A minibinder against a Fido domain-containing protein

The target is a Fido domain-containing protein from Actinomycetota, possibly one domain of a longer chain. Its site is largely helical and mixes hydrophobic side chains with charged ones, many of them basic.

Target sequence: MKPLLPIPYEVVLRIHEDQIEKFGGMPGIRDEGLLESALAQPFASFGGVELYPSVVAKAARYGYGIIKNHPFADGNKRTGTALMFTFLRANGVRFKPRIEESYDVIITLAEGSMSYEELVSWIEAQI

Starting minibinder, 86 residues: MEMDVSEIVVGEIEDEDGPKVLLLNIYTFKTKDKEEALEVAKEAQEELEKELEDEDDDVRAFVIYDEKNKEWVVLVLFYKVVPLNQ

Predicted complex (target, then binder):
Amino acid sequence: MKPLLPIPYEVVLRIHEDQIEKFGGMPGIRDEGLLESALAQPFASFGGVELYPSVVAKAARYGYGIIKNHPFADGNKRTGTALMFTFLRANGVRFKPRIEESYDVIITLAEGSMSYEELVSWIEAQI
Amino acid sequence: MEMDVSEIVVGEIEDEDGPKVLLLNIYTFKTKDKEEALEVAKEAQEELEKELEDEDDDVRAFVIYDEKNKEWVVLVLFYKVVPLNQ
């Protein structure tokens, strides 16, 4: 079994820059520490054991860390959504949510009302 | 329908025929009308899915509300897998 690899930092920044270029908003990183944490957290371990071992768990951590914690100045919902799907697709997971349902989930997550575990459960139900 | 599109190289992925490159095309559309956004997103996803059923590509559409600009954003993520060599 091959280890899962992080989405490259430059790819994360390129996706965000693309979203700002297309839709406007304030460019740049609001909080570099929060961004670094959001990108590192999917691969965090304790006592040599990964905290988020599955593809879905890691993808949810990307989405949660960007959308809820807001590390960019603008475009966190768009960027976090794209990262979550990109990680799933890069690892062979076809995630096909209903458009209306995903709209509600993304809003709920951005407002801080959805837990990480609820996000994981939602993704698992759509696979 | 007219959408703005960008292409981003995501990286290499494993495939049964050897290593490939994963590309992401991001299509975008914005409107002040929620129902139009939902209709555009649904149509874009359905049309693109039909065109890609015979390949190892994938497409997913989302609708997101931009509170600052008071606009609905349609985001379409189109993933393409191409051979690593030129």

All structures and binding effects described here are computed, not measured. The binder meets the site with four strands, a helix and adjoining loops. Each step mutates the best binder so far, the working design, and is ranked against it. Mutations are carried forward only where stated.

Step 1 is Ser6Trp/Leu77Trp. Ser6, on strand 1, hydrogen-bonds to target Asp18 and Lys22, while Leu77, on strand 4, rests against target Ala82 and Phe85. The predicted effect is to weaken binding greatly. Trp6 touches target Lys22 but makes neither hydrogen bond, and Trp77 meets target Thr81 and Ala82. Lost polar bonds, crowding or both may be responsible.

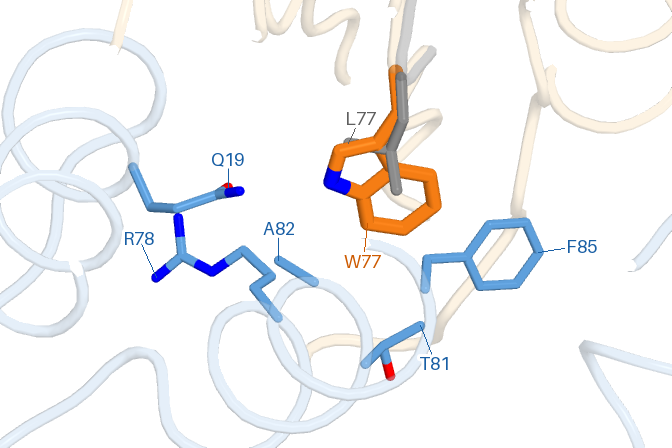
Leu77Trp among target Gln19, Arg78, Thr81, Ala82 and Phe85, with the old side chain gray, the new one orange and target residues blue. The close-ups each come from a single predicted structure, whose polar contacts are dashed; only those that persist from model to model count as bonds in the text.

Step 2 is Glu14Tyr/Leu38Phe. Glu14, on strand 1, forms a salt bridge with target Lys2, and the helix residue Leu38 grazes target Ile99 and Glu100. The pair yields a binder predicted to be tighter, which becomes the working design. Tyr14 gives up the bridge, while Phe38 lies against target Ile99, Glu100 and Tyr103. The larger ring plausibly covers this patch better, though neither mutation is tested alone.

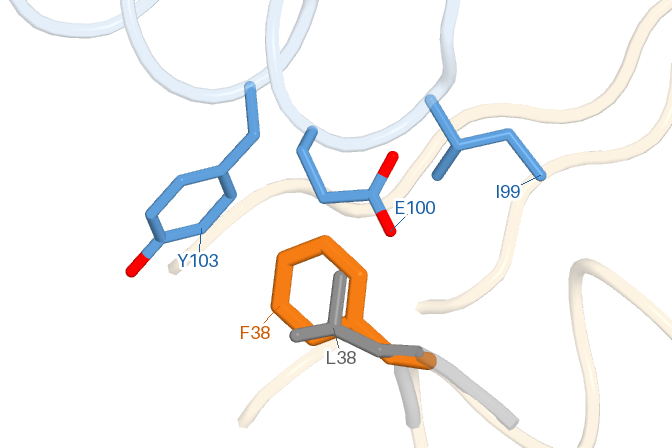
Leu38Phe beside target Ile99, Glu100 and Tyr103.

Step 3, Asp56Glu, lengthens a loop residue joined to target Arg89 by a backbone hydrogen bond. The binder is expected to hold the target about as tightly. The bond persists, probably because it depends little on side-chain length.

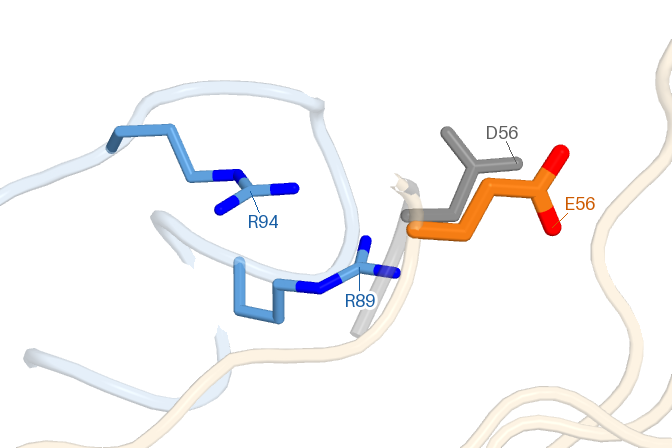
Asp56Glu near target Arg89 and Arg94.

Step 4 is Asp66Asn/Lys68Glu. Asp66, on strand 3, forms a salt bridge with target Arg78, and the loop residue Lys68 forms another with target Asp74. The mutations seem to diminish computed affinity. The binder shifts, bringing Asn66 to target Leu5 and Glu68 to target Pro3. Removing one charge and reversing the other likely undoes pairings that help position it.

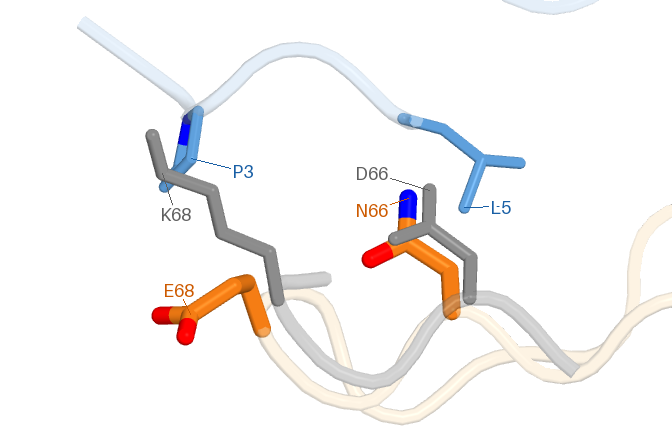
Asp66Asn/Lys68Glu near target Pro3 and Leu5, with the old binder overlaid on the new pose.

Step 5, Val5Asp/Ile8Met, alters strand 1, where Val5 brushes target Lys22 and Ile8 sits against target Arg14 and Ile15. The modelled effect is to leave binding much as it is. Asp5 finds no lasting partner, while Met8 keeps both neighbors and reaches target Asp18. Methionine appears to supply comparable nonpolar packing.

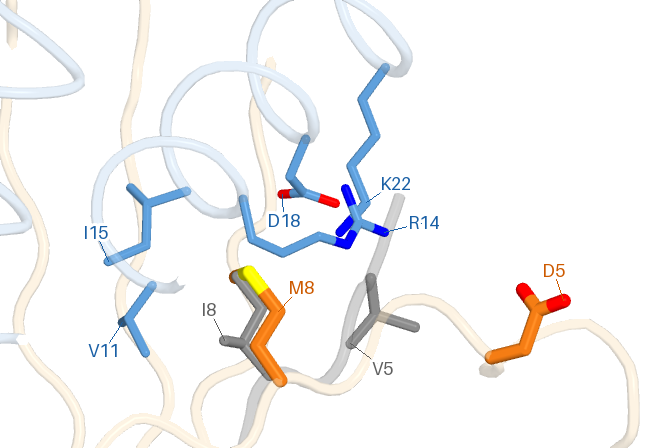
Val5Asp/Ile8Met with target Val11, Arg14, Ile15, Asp18 and Lys22.

Step 6, Asp58Phe, replaces a strand 3 residue in marginal contact with target Arg89, Arg94 and Lys96. It yields a binder predicted to be roughly equivalent to the working design. The pose differs, however, with Phe58 against target Asp18, Lys22 and Phe23, so the tie says little about phenylalanine in the original setting.

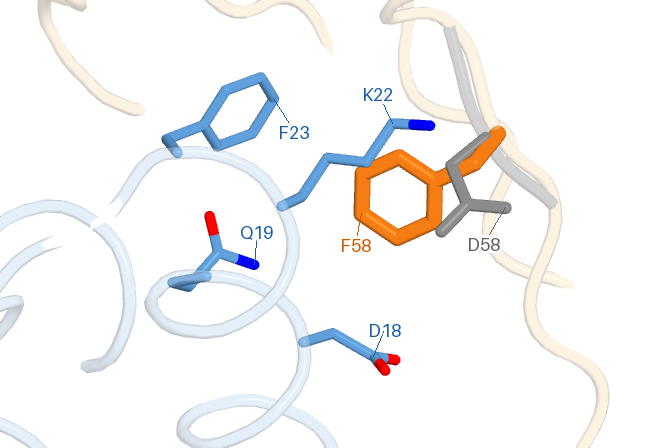
Asp58Phe near target Asp18, Gln19, Lys22 and Phe23, with the old binder overlaid on the new pose.

Step 7 is Ile8Thr/Lys68Leu. Ile8 contacts target Arg14 and Ile15, and Lys68 pairs with target Asp74. The binder is expected to hold less tightly. Thr8 loses target Ile15, Leu68 touches target Asp74 without a salt bridge, and binder Ser6 loses its hydrogen bonds. Reduced packing and lost polar interactions could each contribute.

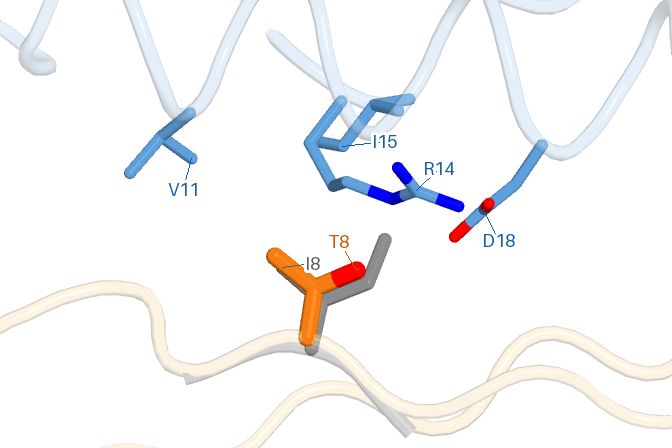
Ile8Thr beside target Val11, Arg14, Ile15 and Asp18.

Step 8, Ile8Leu/Asp58Asn, changes the same isoleucine and neutralizes the aspartate that skirts target Arg89, Arg94 and Lys96. Computed affinity seems essentially intact. The binder docks differently, with Leu8 against target Phe85, Phe95 and Pro97 and Asn58 against target Lys22. These contacts may offset those left behind.

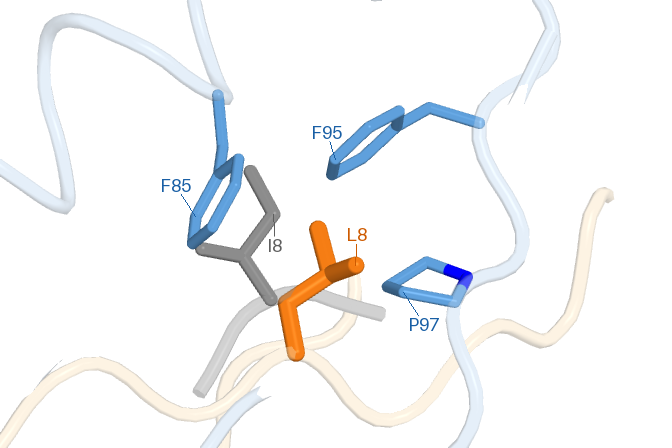
Ile8Leu near target Phe85, Phe95 and Pro97, with the old binder overlaid on the new pose.

Step 9, Val73Asn, replaces a strand 4 residue lying against target Phe23 and Arg78. Its predicted effect is to strengthen binding, and the variant becomes the working design. Asn73 keeps both contacts and adds a hydrogen bond to the arginine, whose guanidinium group is a natural donor for an amide oxygen. That bond likely helps, though other contacts also change: binder Glu49 gains a salt bridge to target Lys96, and binder Ile26 loses a backbone bond to target Lys22.

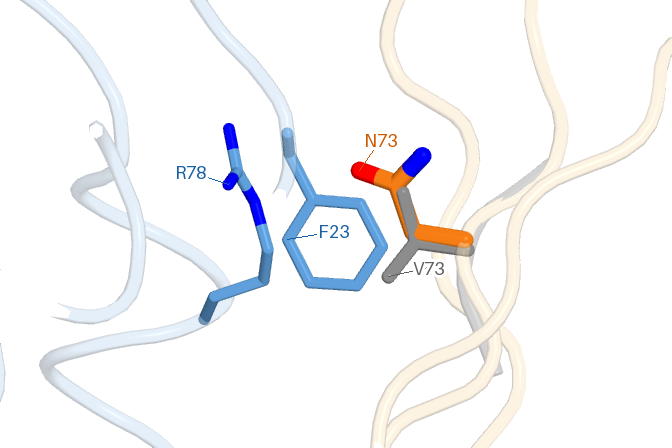
Val73Asn beside target Phe23 and Arg78.

Step 10, Phe62Tyr, adds a hydroxyl to a strand 3 ring seated against target Thr81, Phe85 and Ser102. It yields a binder predicted to be looser. In a different pose, Tyr62 meets target Val11, Arg14 and Ile15 and hydrogen-bonds to target Asp18. The original seat may lack room or a partner for the hydroxyl.

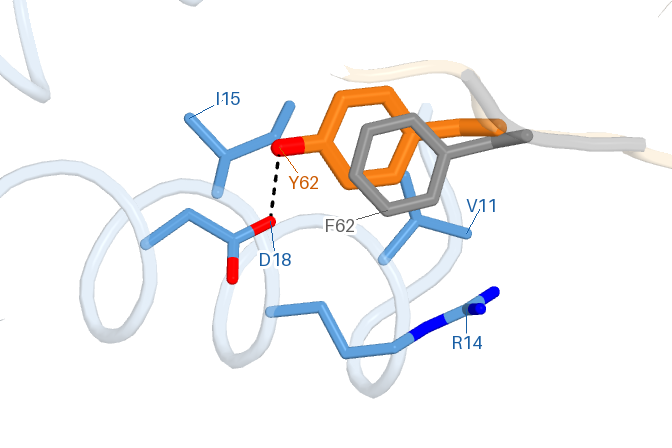
Phe62Tyr near target Val11, Arg14, Ile15 and Asp18, with the old binder overlaid on the new pose.

Step 11 is Asp58Leu/Asn73Val. Asp58 now forms a salt bridge with target Arg94, and Asn73 bonds to target Arg78. The binder is expected to hold the target less tightly. It shifts, placing Leu58 against target Asp18 and Lys22 and Val73 against target Leu5. This fits the advantage of asparagine in step 9, although the lost bridge may also matter.

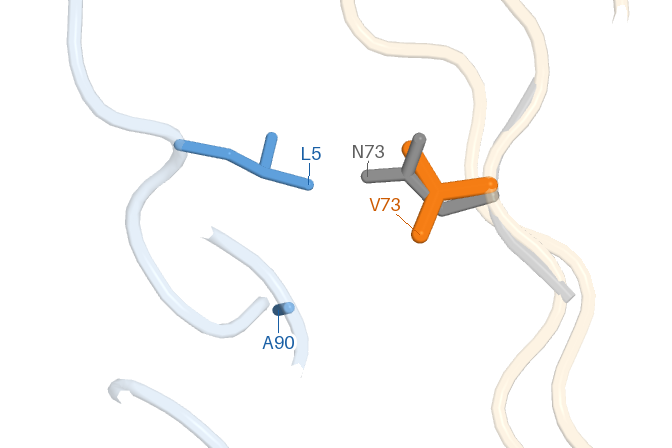
Asn73Val near target Leu5 and Ala90, with the old binder overlaid on the new pose.

Step 12, Glu2Leu, changes a loop residue with no persistent target contact. The modelled effect is to leave binding about as it is. Leu2 also finds no steady partner, which probably explains the indifference.

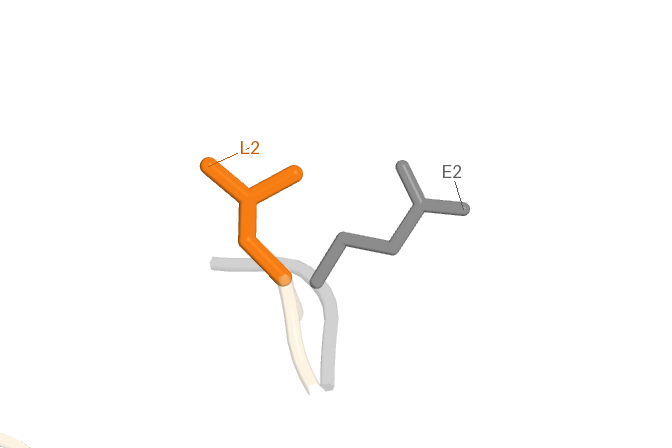
Glu2Leu, with no target residue close enough to draw.

Step 13 is Ile8Phe/Leu22Val. Ile8 lies against target Arg14 and Ile15, and Leu22, on strand 2, against target Arg89 and Ala90. The pair yields a binder predicted to be on a par with the working design. Phe8 adds contact with target Asp18, while the shorter Val22 loses touch with the target. A gain and a loss may cancel, or both may be minor.

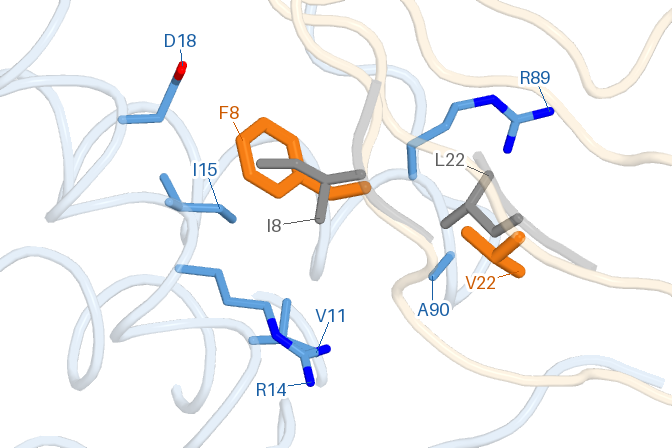
Ile8Phe/Leu22Val with target Arg14, Ile15, Asp18, Arg89 and Ala90.

Step 14, Ile8Leu/Phe29Tyr, alters that isoleucine again, along with a strand 2 ring that skims target Phe23. The binder is expected to hold about as tightly. Leu8 retains target Ile15, and Tyr29 remains peripheral. Position 8 apparently accepts several hydrophobic shapes.

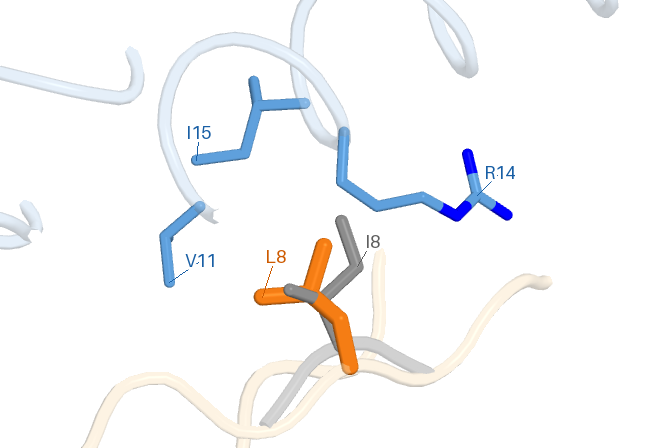
Ile8Leu beside target Val11, Arg14 and Ile15.

Step 15 is Asp58Phe/Phe62Tyr. Asp58 pairs with target Arg94, and Phe62 rests on target Thr81, Phe85 and Ser102. The mutations seem to diminish computed affinity. The binder adopts another pose, with Phe58 on target Asp18, Lys22 and Phe23 and Tyr62 making its contacts from step 10. The tyrosine, unfavorable alone, could account for the loss.

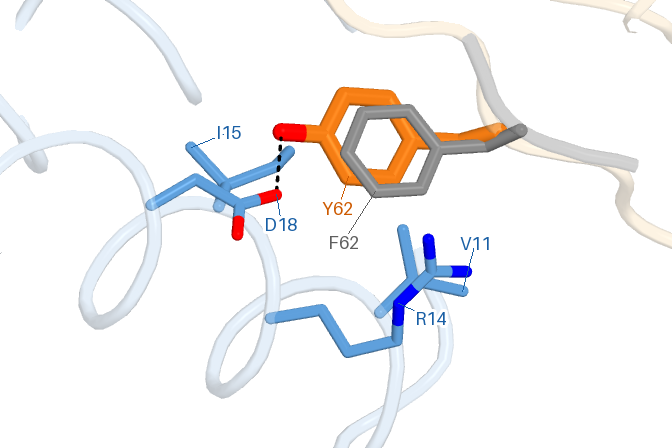
Phe62Tyr with target Val11, Arg14, Ile15 and Asp18, the old binder superimposed on the new pose.

Step 16 is Lys34Met/Asp57Gly. The helix residue Lys34 leans on target Tyr103, and the loop residue Asp57 lightly contacts target Arg89 and Arg94. The predicted effect is to weaken binding. The pose shifts, Met34 has no stable contact, and Gly57 grazes target Phe23. Binder Glu55 and Asp56 lose their backbone bonds to target Arg94 and Arg89. Glycine may loosen this loop, but its effect cannot be separated from that of methionine.

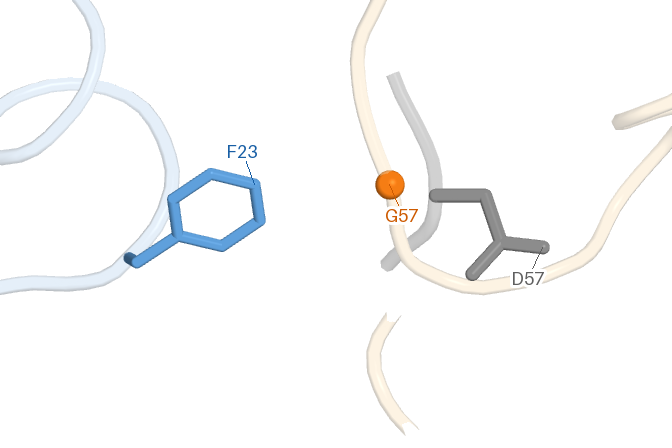
Asp57Gly near target Phe23, with the old binder overlaid on the new pose.

Step 17, Asp58Arg/Phe62Tyr, reverses the charge facing target Arg94 and alters the ring on target Thr81, Phe85 and Ser102. It yields a binder modelled as looser. Tyr62 again moves to its step 10 partners, while Arg58 bridges to target Glu21 and touches target Phe23 and the like-charged Lys22. The recurring displacement points to the tyrosine, whichever of the tested residues accompanies it.

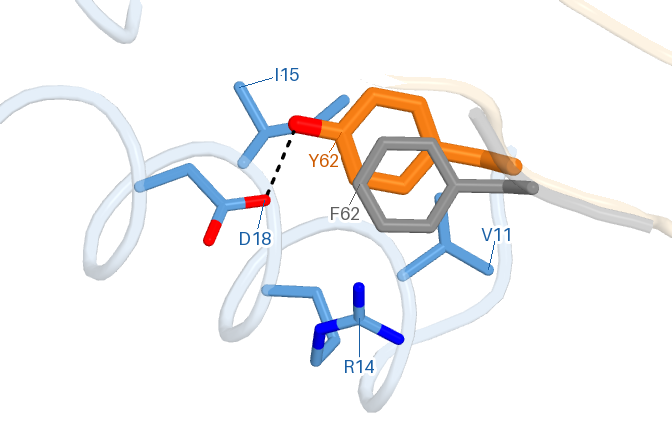
Phe62Tyr among target Val11, Arg14, Ile15 and Asp18, the old binder superimposed on the new pose.

Step 18, Tyr79Trp, enlarges a strand 4 residue that lies against target Thr86 and Arg89 and hydrogen-bonds to the threonine's side chain and backbone. Computed affinity seems essentially intact. Trp79 loses the backbone bond but keeps the other and reaches target Phe85, so extra packing may compensate.

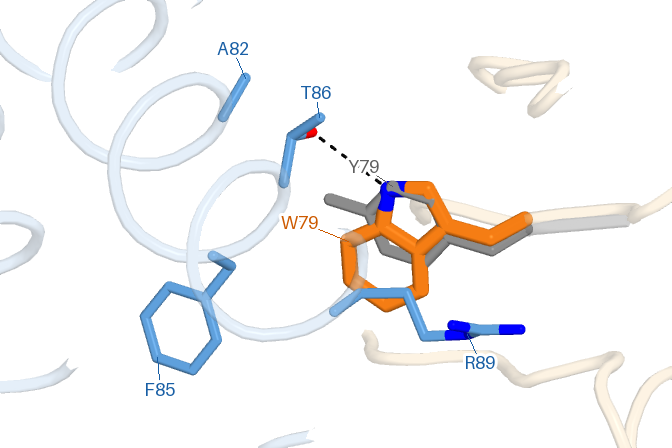
Tyr79Trp beside target Ala82, Phe85, Thr86 and Arg89.

The best design is that of step 9, carrying Glu14Tyr/Leu38Phe/Val73Asn. Its predicted binding is far better than that of the starting design, and its interface is modelled with confidence.

Final sequence: MEMDVSEIVVGEIYDEDGPKVLLLNIYTFKTKDKEEAFEVAKEAQEELEKELEDEDDDVRAFVIYDEKNKEWNVLVLFYKVVPLNQ

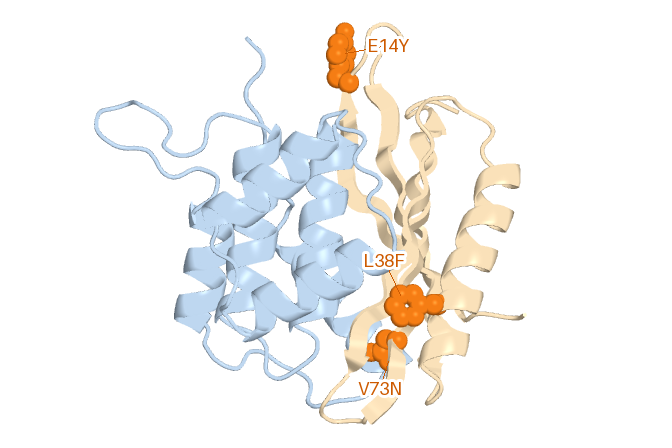
The final complex, with the target pale blue, the binder pale orange and the side chains changed by Glu14Tyr/Leu38Phe/Val73Asn as orange spheres.

For this target, the predictions favor fitted hydrophobic packing combined with polar partners for its charged residues. The clearest preferences, each isolated by a single mutation, are binder Phe62 against target Thr81, Phe85 and Ser102, and binder Asn73 hydrogen-bonded to target Arg78. Paired mutations suggest, less firmly, an aromatic ring at binder position 38 for target Ile99 and Tyr103, a small polar residue at 6 for target Asp18 and Lys22, leucine at 77 for target Ala82, and lysine at 68 for target Asp74. Binder position 8 tolerates varied hydrophobic side chains, and 79 takes tyrosine or tryptophan.

The predictions disfavor tyrosine at binder position 62, tryptophans at 6 and 77 together, the Lys34Met/Asp57Gly pair, and combinations that remove the positive charge at 68. Replacing binder Asp58 also calls for caution, since every variant that does so changes the modelled pose, even when predicted affinity holds.